# An antibody Fv against the GON-1 disintegrin domain

A tyrosine in a surface loop is the hub of this site on the disintegrin domain of GON-1, an ADAMTS-family metalloproteinase from Caenorhabditis elegans. Both antibody chains, VH and VL, converge on it. All structures and binding changes here are computed from predicted interfaces, not measured.

Target: FVRDEPGKKYDAHQQCKFVFGPASELCPYMPTCRRLWCATFYGSQMGCRTQHMPWADGTPCDESRSMFCHHGACVRLAPESLTKI

Starting Fv: VH: QVQLVESGGGVVRPGRSLRLSCAASGFTVSSNIMNWVRQAPGKGLEWVAYIRYDGGRKYYRDSVKGRFTISRDDSKNTLYLQMNSLRTEDTAVYYCARAGEFEDESGDSVYVMDVWGLGTTVTVSS VL: DIVMTQSPLSLSVTPGEPASISCRSSQSLKEEGFSAMLDWYLQKPGHSPQLLIYLVSNRLSGVPDRFSGSGSGTEYTLKISRVEAEDVGVYYCMQSFFFPRTFGQGTKLEIK

In silico complex, binder last:
Amino acid sequence: FVRDEPGKKYDAHQQCKFVFGPASELCPYMPTCRRLWCATFYGSQMGCRTQHMPWADGTPCDESRSMFCHHGACVRLAPESLTKI
Amino acid sequence: QVQLVESGGGVVRPGRSLRLSCAASGFTVSSNIMNWVRQAPGKGLEWVAYIRYDGGRKYYRDSVKGRFTISRDDSKNTLYLQMNSLRTEDTAVYYCARAGEFEDESGDSVYVMDVWGLGTTVTVSS
Amino acid sequence: DIVMTQSPLSLSVTPGEPASISCRSSQSLKEEGFSAMLDWYLQKPGHSPQLLIYLVSNRLSGVPDRFSGSGSGTEYTLKISRVEAEDVGVYYCMQSFFFPRTFGQGTKLEIK
Repeated sequence: FVRDEPGKKYDAHQQCKFVFGPASELCPYMPTCRRLWCATFYGSQMGCRTQHMPWADGTPCDESRSMFCHHGACVRLAPESLTKI
Repeated sequence: QVQLVESGGGVVRPGRSLRLSCAASGFTVSSNIMNWVRQAPGKGLEWVAYIRYDGGRKYYRDSVKGRFTISRDDSKNTLYLQMNSLRTEDTAVYYCARAGEFEDESGDSVYVMDVWGLGTTVTVSS
Repeated sequence: DIVMTQSPLSLSVTPGEPASISCRSSQSLKEEGFSAMLDWYLQKPGHSPQLLIYLVSNRLSGVPDRFSGSGSGTEYTLKISRVEAEDVGVYYCMQSFFFPRTFGQGTKLEIK
């Protein structure tokens, strides 16, 4: 359902914590939506990793929250929209 | 024309503060990842901080965390670096830089610092 | 922080001759299925840095094709097929895979 899009509840930083643990953060140099890149520890250093999955649908991908991730793309979709783009 | 112009550098004693500004033209600061990079006299480049476009999340190198604050004013299209508790090792030319999104032939994409300002000099000395 | 080691630190080249600059990282800069996160910058004397090559081998628009990048894992190379006077300056590699992003110490290119 559009209402239950996980990205509406959990932003990309929180998605990283779910995938790689509470110390993980979003990797800063990657575009939104296409792949979830997360910093994980290798000893004392953080390096970027991905499980090659997109950001969750419904995740905001701009600061004004006018665009949202949908199937790996940052699009202008209302959170309740059923439109596939 | 895309341009970045830094200002606000100067000579200060340790423990003091400075605020650097970076005026952007030809693009919007809020649509890009914005960076501060510094270069100590006769030394190489050192990344300092950046701010993302998607929610404005901020990142700092450990040596400045808690002392420096990166911010932006979208209405003025300007990036800032507030530098508190300055130390002699903070002496450097400070550059602001835009990281734009670039894609390779494989469709991989990353934000890379493609536009740099002219720099502003900060000298922290007794 | 990840150490990026450049070699040589200084290079004198006769105009028209090739030049090669290597950059070694203390750990791999690559995630499976993605290009290595390694970029090259040139800082000309008295100027701010400028981007030359991103993601190992991709030239920024406007960068001459005499510049090429290659490498993988921990070893990366910037090559200039025929050095020109305008190529003088300090070349830096930079990695973006580990936080914080770090630069190599620089390679100064001079003309003989």

Numbering is sequential along each chain, and residues without a VH or VL label belong to the target. Each mutant is compared with its parent, the best design so far.

## CDR-L1 and the surface around Trp37

VL Met37Val shortens a side chain that rests against Met30 and Trp37. Predicted affinity decreases. Valine only grazes Met30 and loses Trp37, suggesting that this hydrophobic patch calls for methionine's reach.

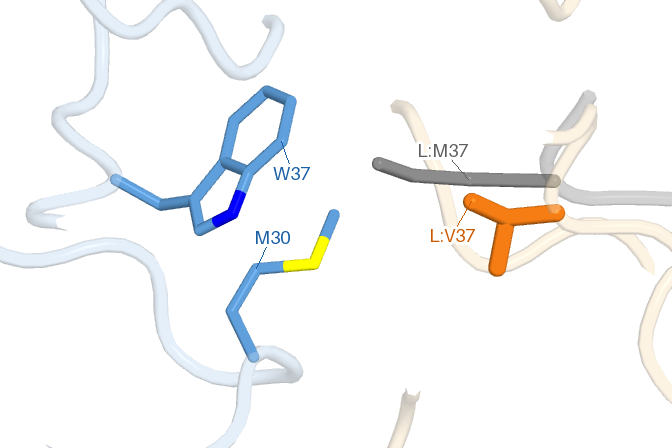
VL Met37Val beside Met30 and Trp37, with the old side chain gray, the new one orange and target residues blue. Each close-up shows one of several predicted models, with close polar atoms joined by dashes; the text goes by what most predictions agree on, which may be fewer bonds.

VL Phe34Met replaces a ring lying against the same pair. The result is a predicted loss. Methionine keeps Trp37 but trades Met30 for Arg35 and His52, and VH Val110 also leaves Met30, so poorer coverage there may be the cost.

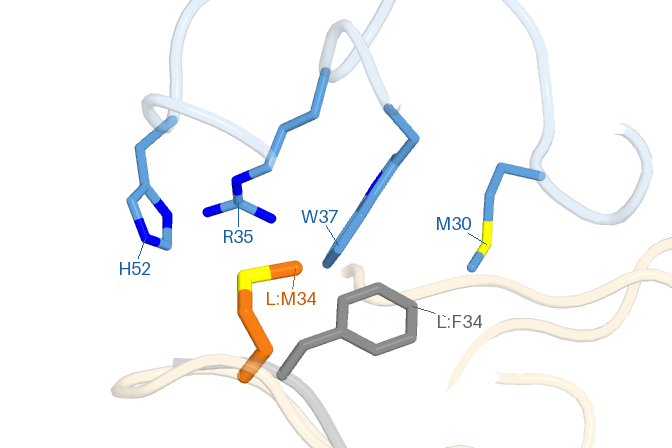
VL Phe34Met with Met30, Arg35, Trp37 and His52.

VL Glu31Lys reverses the charge of a residue touching Trp37 and Arg49. It is predicted to diminish binding sharply. The complex cannot be modelled reliably, though repulsion between lysine and Arg49 is a plausible cause.

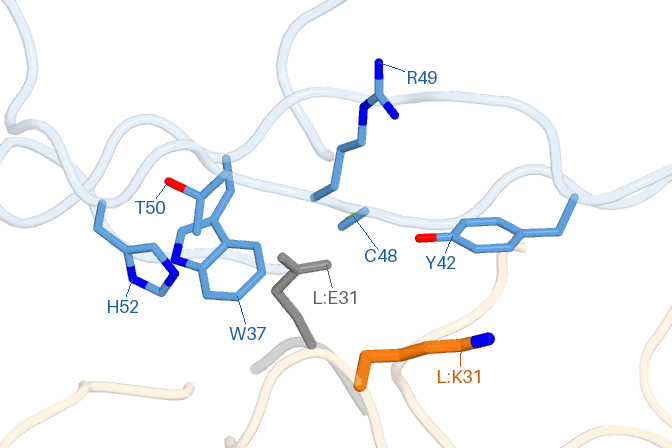
VL Glu31Lys near Trp37, Arg49 and His52.

## The loops around Tyr29

The next mutant combines VH Tyr111Met, VL Phe34Met and VL Phe97Leu. In the parent, the CDR-H3 tyrosine covers Tyr29, Met30 and Pro31, VL Phe34 meets Met30 and Trp37, and VL Phe97 in CDR-L3 lies along Tyr42, Gly47 and Cys48. The combination outperforms in silico and becomes the parent.

VH Met111 keeps the packing but loses a backbone hydrogen bond to Tyr29, while VL Met34 again meets Arg35, Trp37 and His52. VL Leu97 retains the backbone pairing with Cys48 and reaches Trp37. Tyr29 gains hydrogen bonds from VL Leu97, VL Phe98 and VH Tyr50, and VL Glu31 forms a salt bridge with Arg49. The loops may be better seated, but no single edit can take the credit.

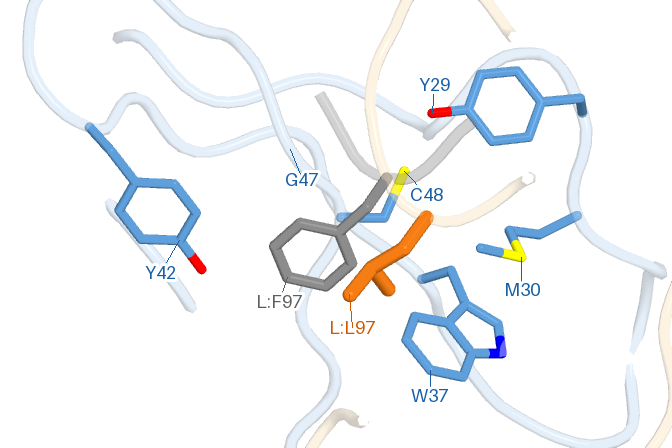
VL Phe97Leu among Tyr29, Trp37, Tyr42 and Cys48.

VL Arg101Phe puts a ring where a CDR-L3 arginine leans on Tyr29. This is predicted to be harmful. Phenylalanine still touches Tyr29, but the backbones of VL Leu97 and VL Phe98 lose their hydrogen bonds to it, so arginine probably supports the local polar network.

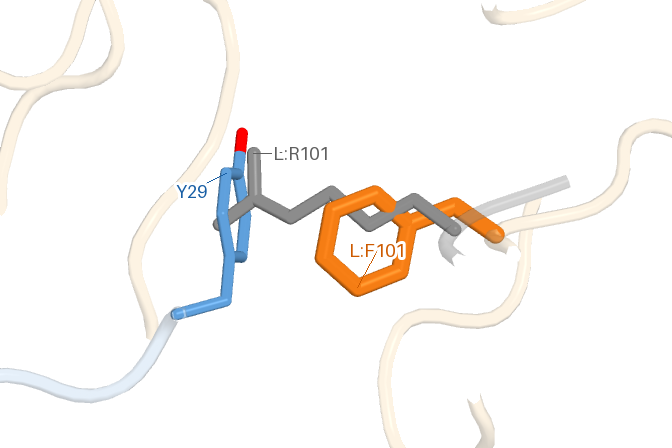
VL Arg101Phe next to Tyr29.

VH Tyr50Arg, VH Tyr59Trp and VL Phe98Leu come together. Both CDR-H2 tyrosines touch Pro28, VH Tyr50 also holds Tyr29, and VL Phe98 covers Tyr42, Gln45 and Gly47. A large predicted loss follows. With no dependable structure, disrupted aromatic packing is only a guess, and this mutant cannot apportion blame.

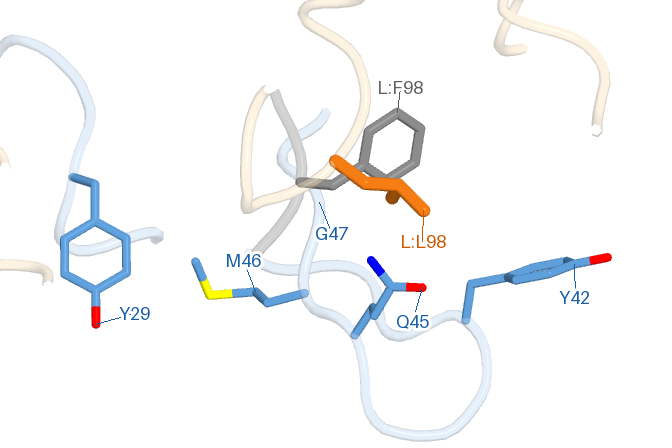
VL Phe98Leu, one of the combined edits, with Tyr29, Tyr42, Gln45 and Gly47.

VH Glu101Ser trims a CDR-H3 residue that contacts Pro31. Predicted affinity holds about level, and the parent stays. Serine scarcely reaches Pro31, but VH Ser109 now meets it, perhaps compensating.

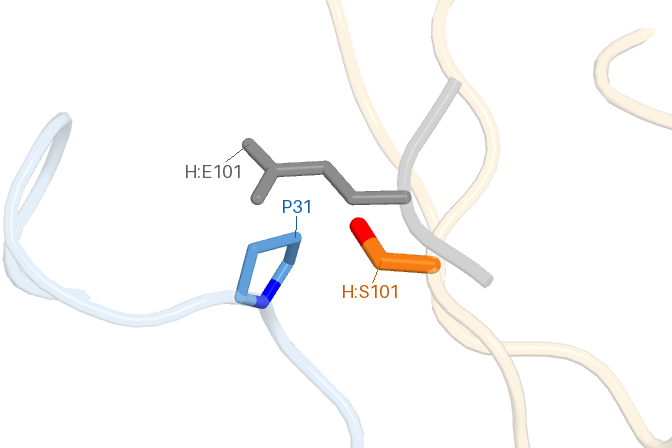
VH Glu101Ser beside Pro31.

VH Arg52Tyr removes a CDR-H2 arginine that hydrogen-bonds to the backbone of Pro28 and Met30. The edit is predicted to be harmless, though it is not kept. Tyrosine lies against Leu26 and Pro28, and that packing may offset the lost bonds.

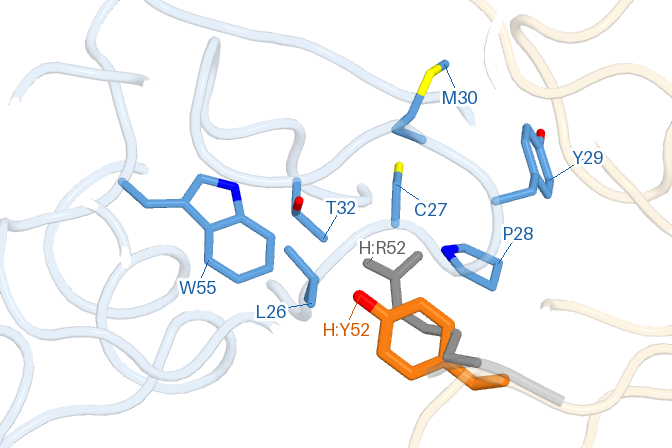
VH Arg52Tyr with Leu26, Pro28 and Met30.

## The flanks, from His13 to His52

VL Met34Thr places a small, branched residue where methionine spans Arg35, Trp37 and His52. Predicted affinity increases, making this the parent. Threonine touches only Trp37, while VH Ser109 picks up Pro31. The contacts do not readily explain the gain, nor does size alone, since methionine earlier fared worse than the larger phenylalanine.

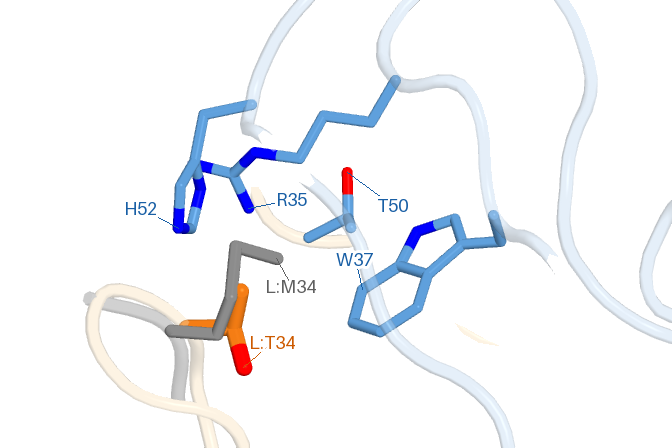
VL Met34Thr with Arg35, Trp37 and His52.

VH Arg57Thr, VH Gly107Tyr and VH Met111Phe alter, respectively, a hydrogen-bond partner of His13, a glycine whose backbone bonds to Arg34, and the cover over Tyr29 through Pro31. The mutant underperforms in silico. Phenylalanine keeps that cover and adds a backbone bond to Tyr29, but the other two positions nearly lose their partners, which may explain the decline.

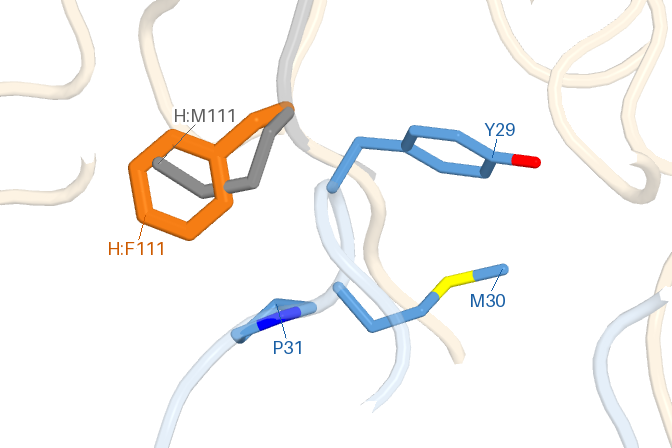
VH Met111Phe over Tyr29, Met30 and Pro31.

VH Arg57His and VH Met111Tyr revisit the His13 and Tyr29 contacts, joined by VL Glu32His, where the backbone bonds to His52. Predicted affinity decreases steeply. Yet these contacts all persist, and tyrosine adds a backbone bond to Tyr29. Removing two charges might matter, but the contacts leave the result unexplained.

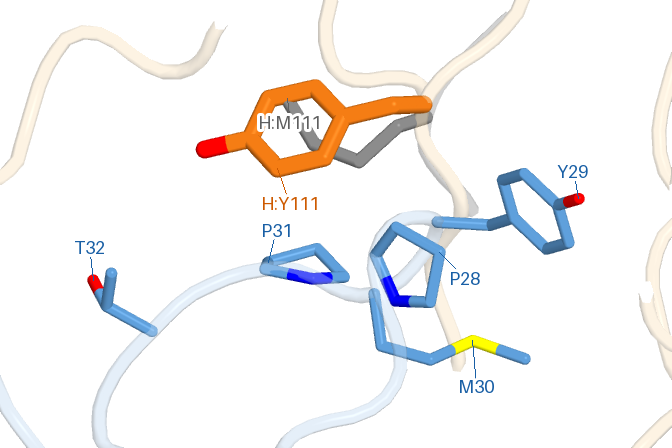
VH Met111Tyr along the loop from Pro28 to Thr32.

VH Asp108Glu, VL Thr34Phe and VL Phe99Val change a salt-bridge partner of Arg35, a contact with Trp37, and a CDR-L3 ring resting on Pro28. Together they are predicted to be neutral, so the parent stands. Glutamate preserves the bridge, phenylalanine spreads over Arg35, Trp37, Thr50 and His52, and valine meets Pro28, Tyr29 and Met46. Opposing effects could be cancelling.

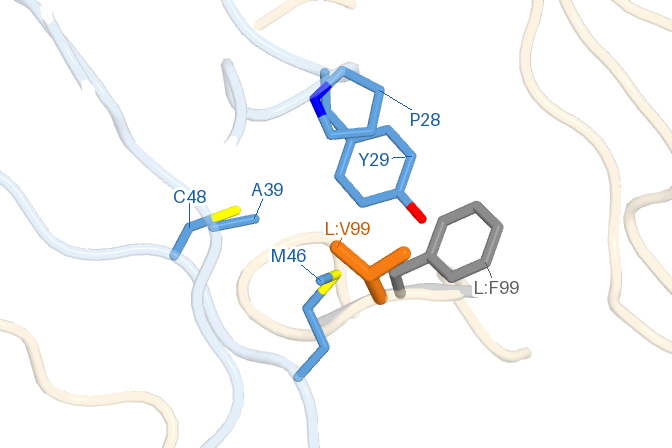
VL Phe99Val with Pro28, Tyr29 and Met46.

VL Thr34Phe alone swaps the threonine at Trp37 for a ring. It is predicted to diminish binding. The Fv shifts on the target, and the ring lands on Phe20, Arg49 and Gln51. In this parent, the extra bulk may be hard to accommodate without other changes.

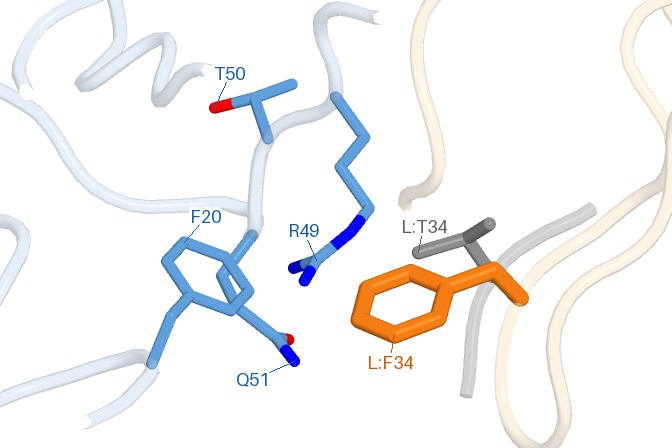
VL Thr34Phe near Phe20, Arg49 and Gln51, with the parent laid onto the new pose.

## CDR-L3 and the strand at Met46

VL Phe98Leu, now by itself, removes the ring covering Tyr42, Gln45 and Gly47. The predicted loss is large. No trustworthy placement emerges, but leucine probably cannot replace a flat aromatic face here. This edit could also account for the earlier loss in combination, although that does not clear its companions.

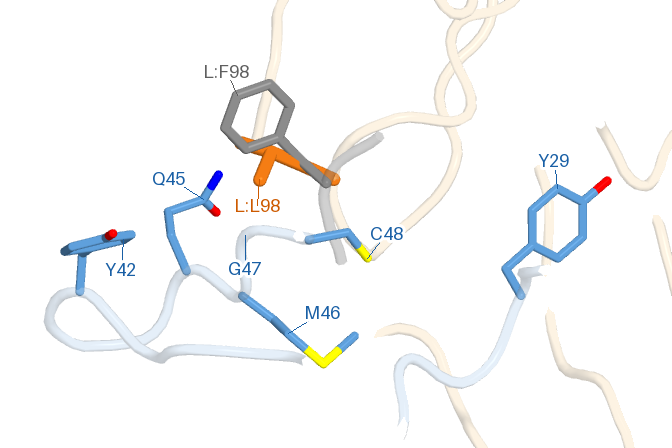
VL Phe98Leu beside Tyr42, Gln45 and Gly47.

VL Phe99Leu makes the same swap next door, where the ring touches Pro28 and the backbone bonds to Gln45 and Met46. It is predicted to boost binding and is carried forward. Leucine keeps those contacts and adds packing against Tyr29, Ala39, Met46 and Gly47. A branched aliphatic chain seems to fit this recess better, consistent with valine's broader packing earlier.

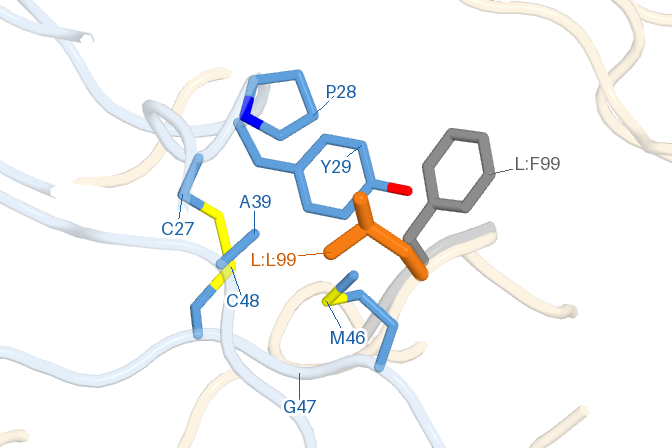
VL Phe99Leu among Pro28, Tyr29, Ala39, Met46 and Gly47.

## The interface as a whole

The best design carries VH Tyr111Met with VL Phe34Thr, Phe97Leu and Phe99Leu. It far outperforms the starting Fv in silico, and its interface is predicted with moderate confidence.

Best design: VH: QVQLVESGGGVVRPGRSLRLSCAASGFTVSSNIMNWVRQAPGKGLEWVAYIRYDGGRKYYRDSVKGRFTISRDDSKNTLYLQMNSLRTEDTAVYYCARAGEFEDESGDSVMVMDVWGLGTTVTVSS VL: DIVMTQSPLSLSVTPGEPASISCRSSQSLKEEGTSAMLDWYLQKPGHSPQLLIYLVSNRLSGVPDRFSGSGSGTEYTLKISRVEAEDVGVYYCMQSLFLPRTFGQGTKLEIK

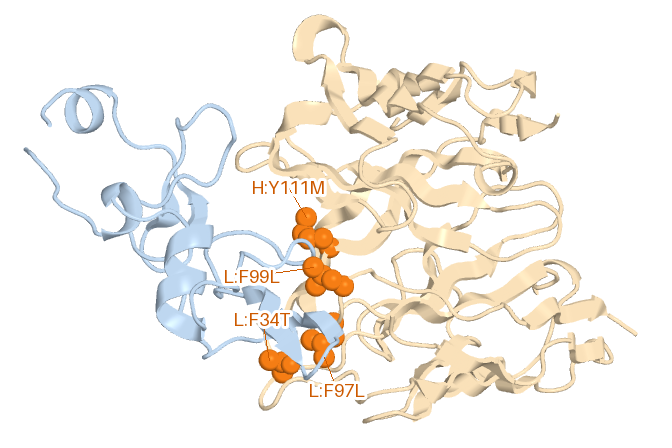
The whole complex, with the target pale blue, the Fv pale orange and side chains that differ from the start as orange spheres.

The predictions favor a binder that encloses the Pro28 to Pro31 loop with VH Tyr50, VH Met111 and VL Arg101, while CDR-L3 pairs its backbone with Met46 and Cys48. They prefer an aromatic ring at VL 98, leucine at VL 99, a long hydrophobic chain at VL 37 and, in this setting, threonine at VL 34. VH Met111 and VL Leu97 are supported only as part of a combination. Around the rim, acidic residues face Arg34, Arg35 and Arg49, and VH Arg57 is probably worth keeping against His13. VH 52 tolerates tyrosine, and VH 101 serine.

The predictions argue most strongly against lysine at VL 31 and leucine at VL 98, and also against shortening VL 37 or trading the arginine at VL 101 for a nonpolar ring.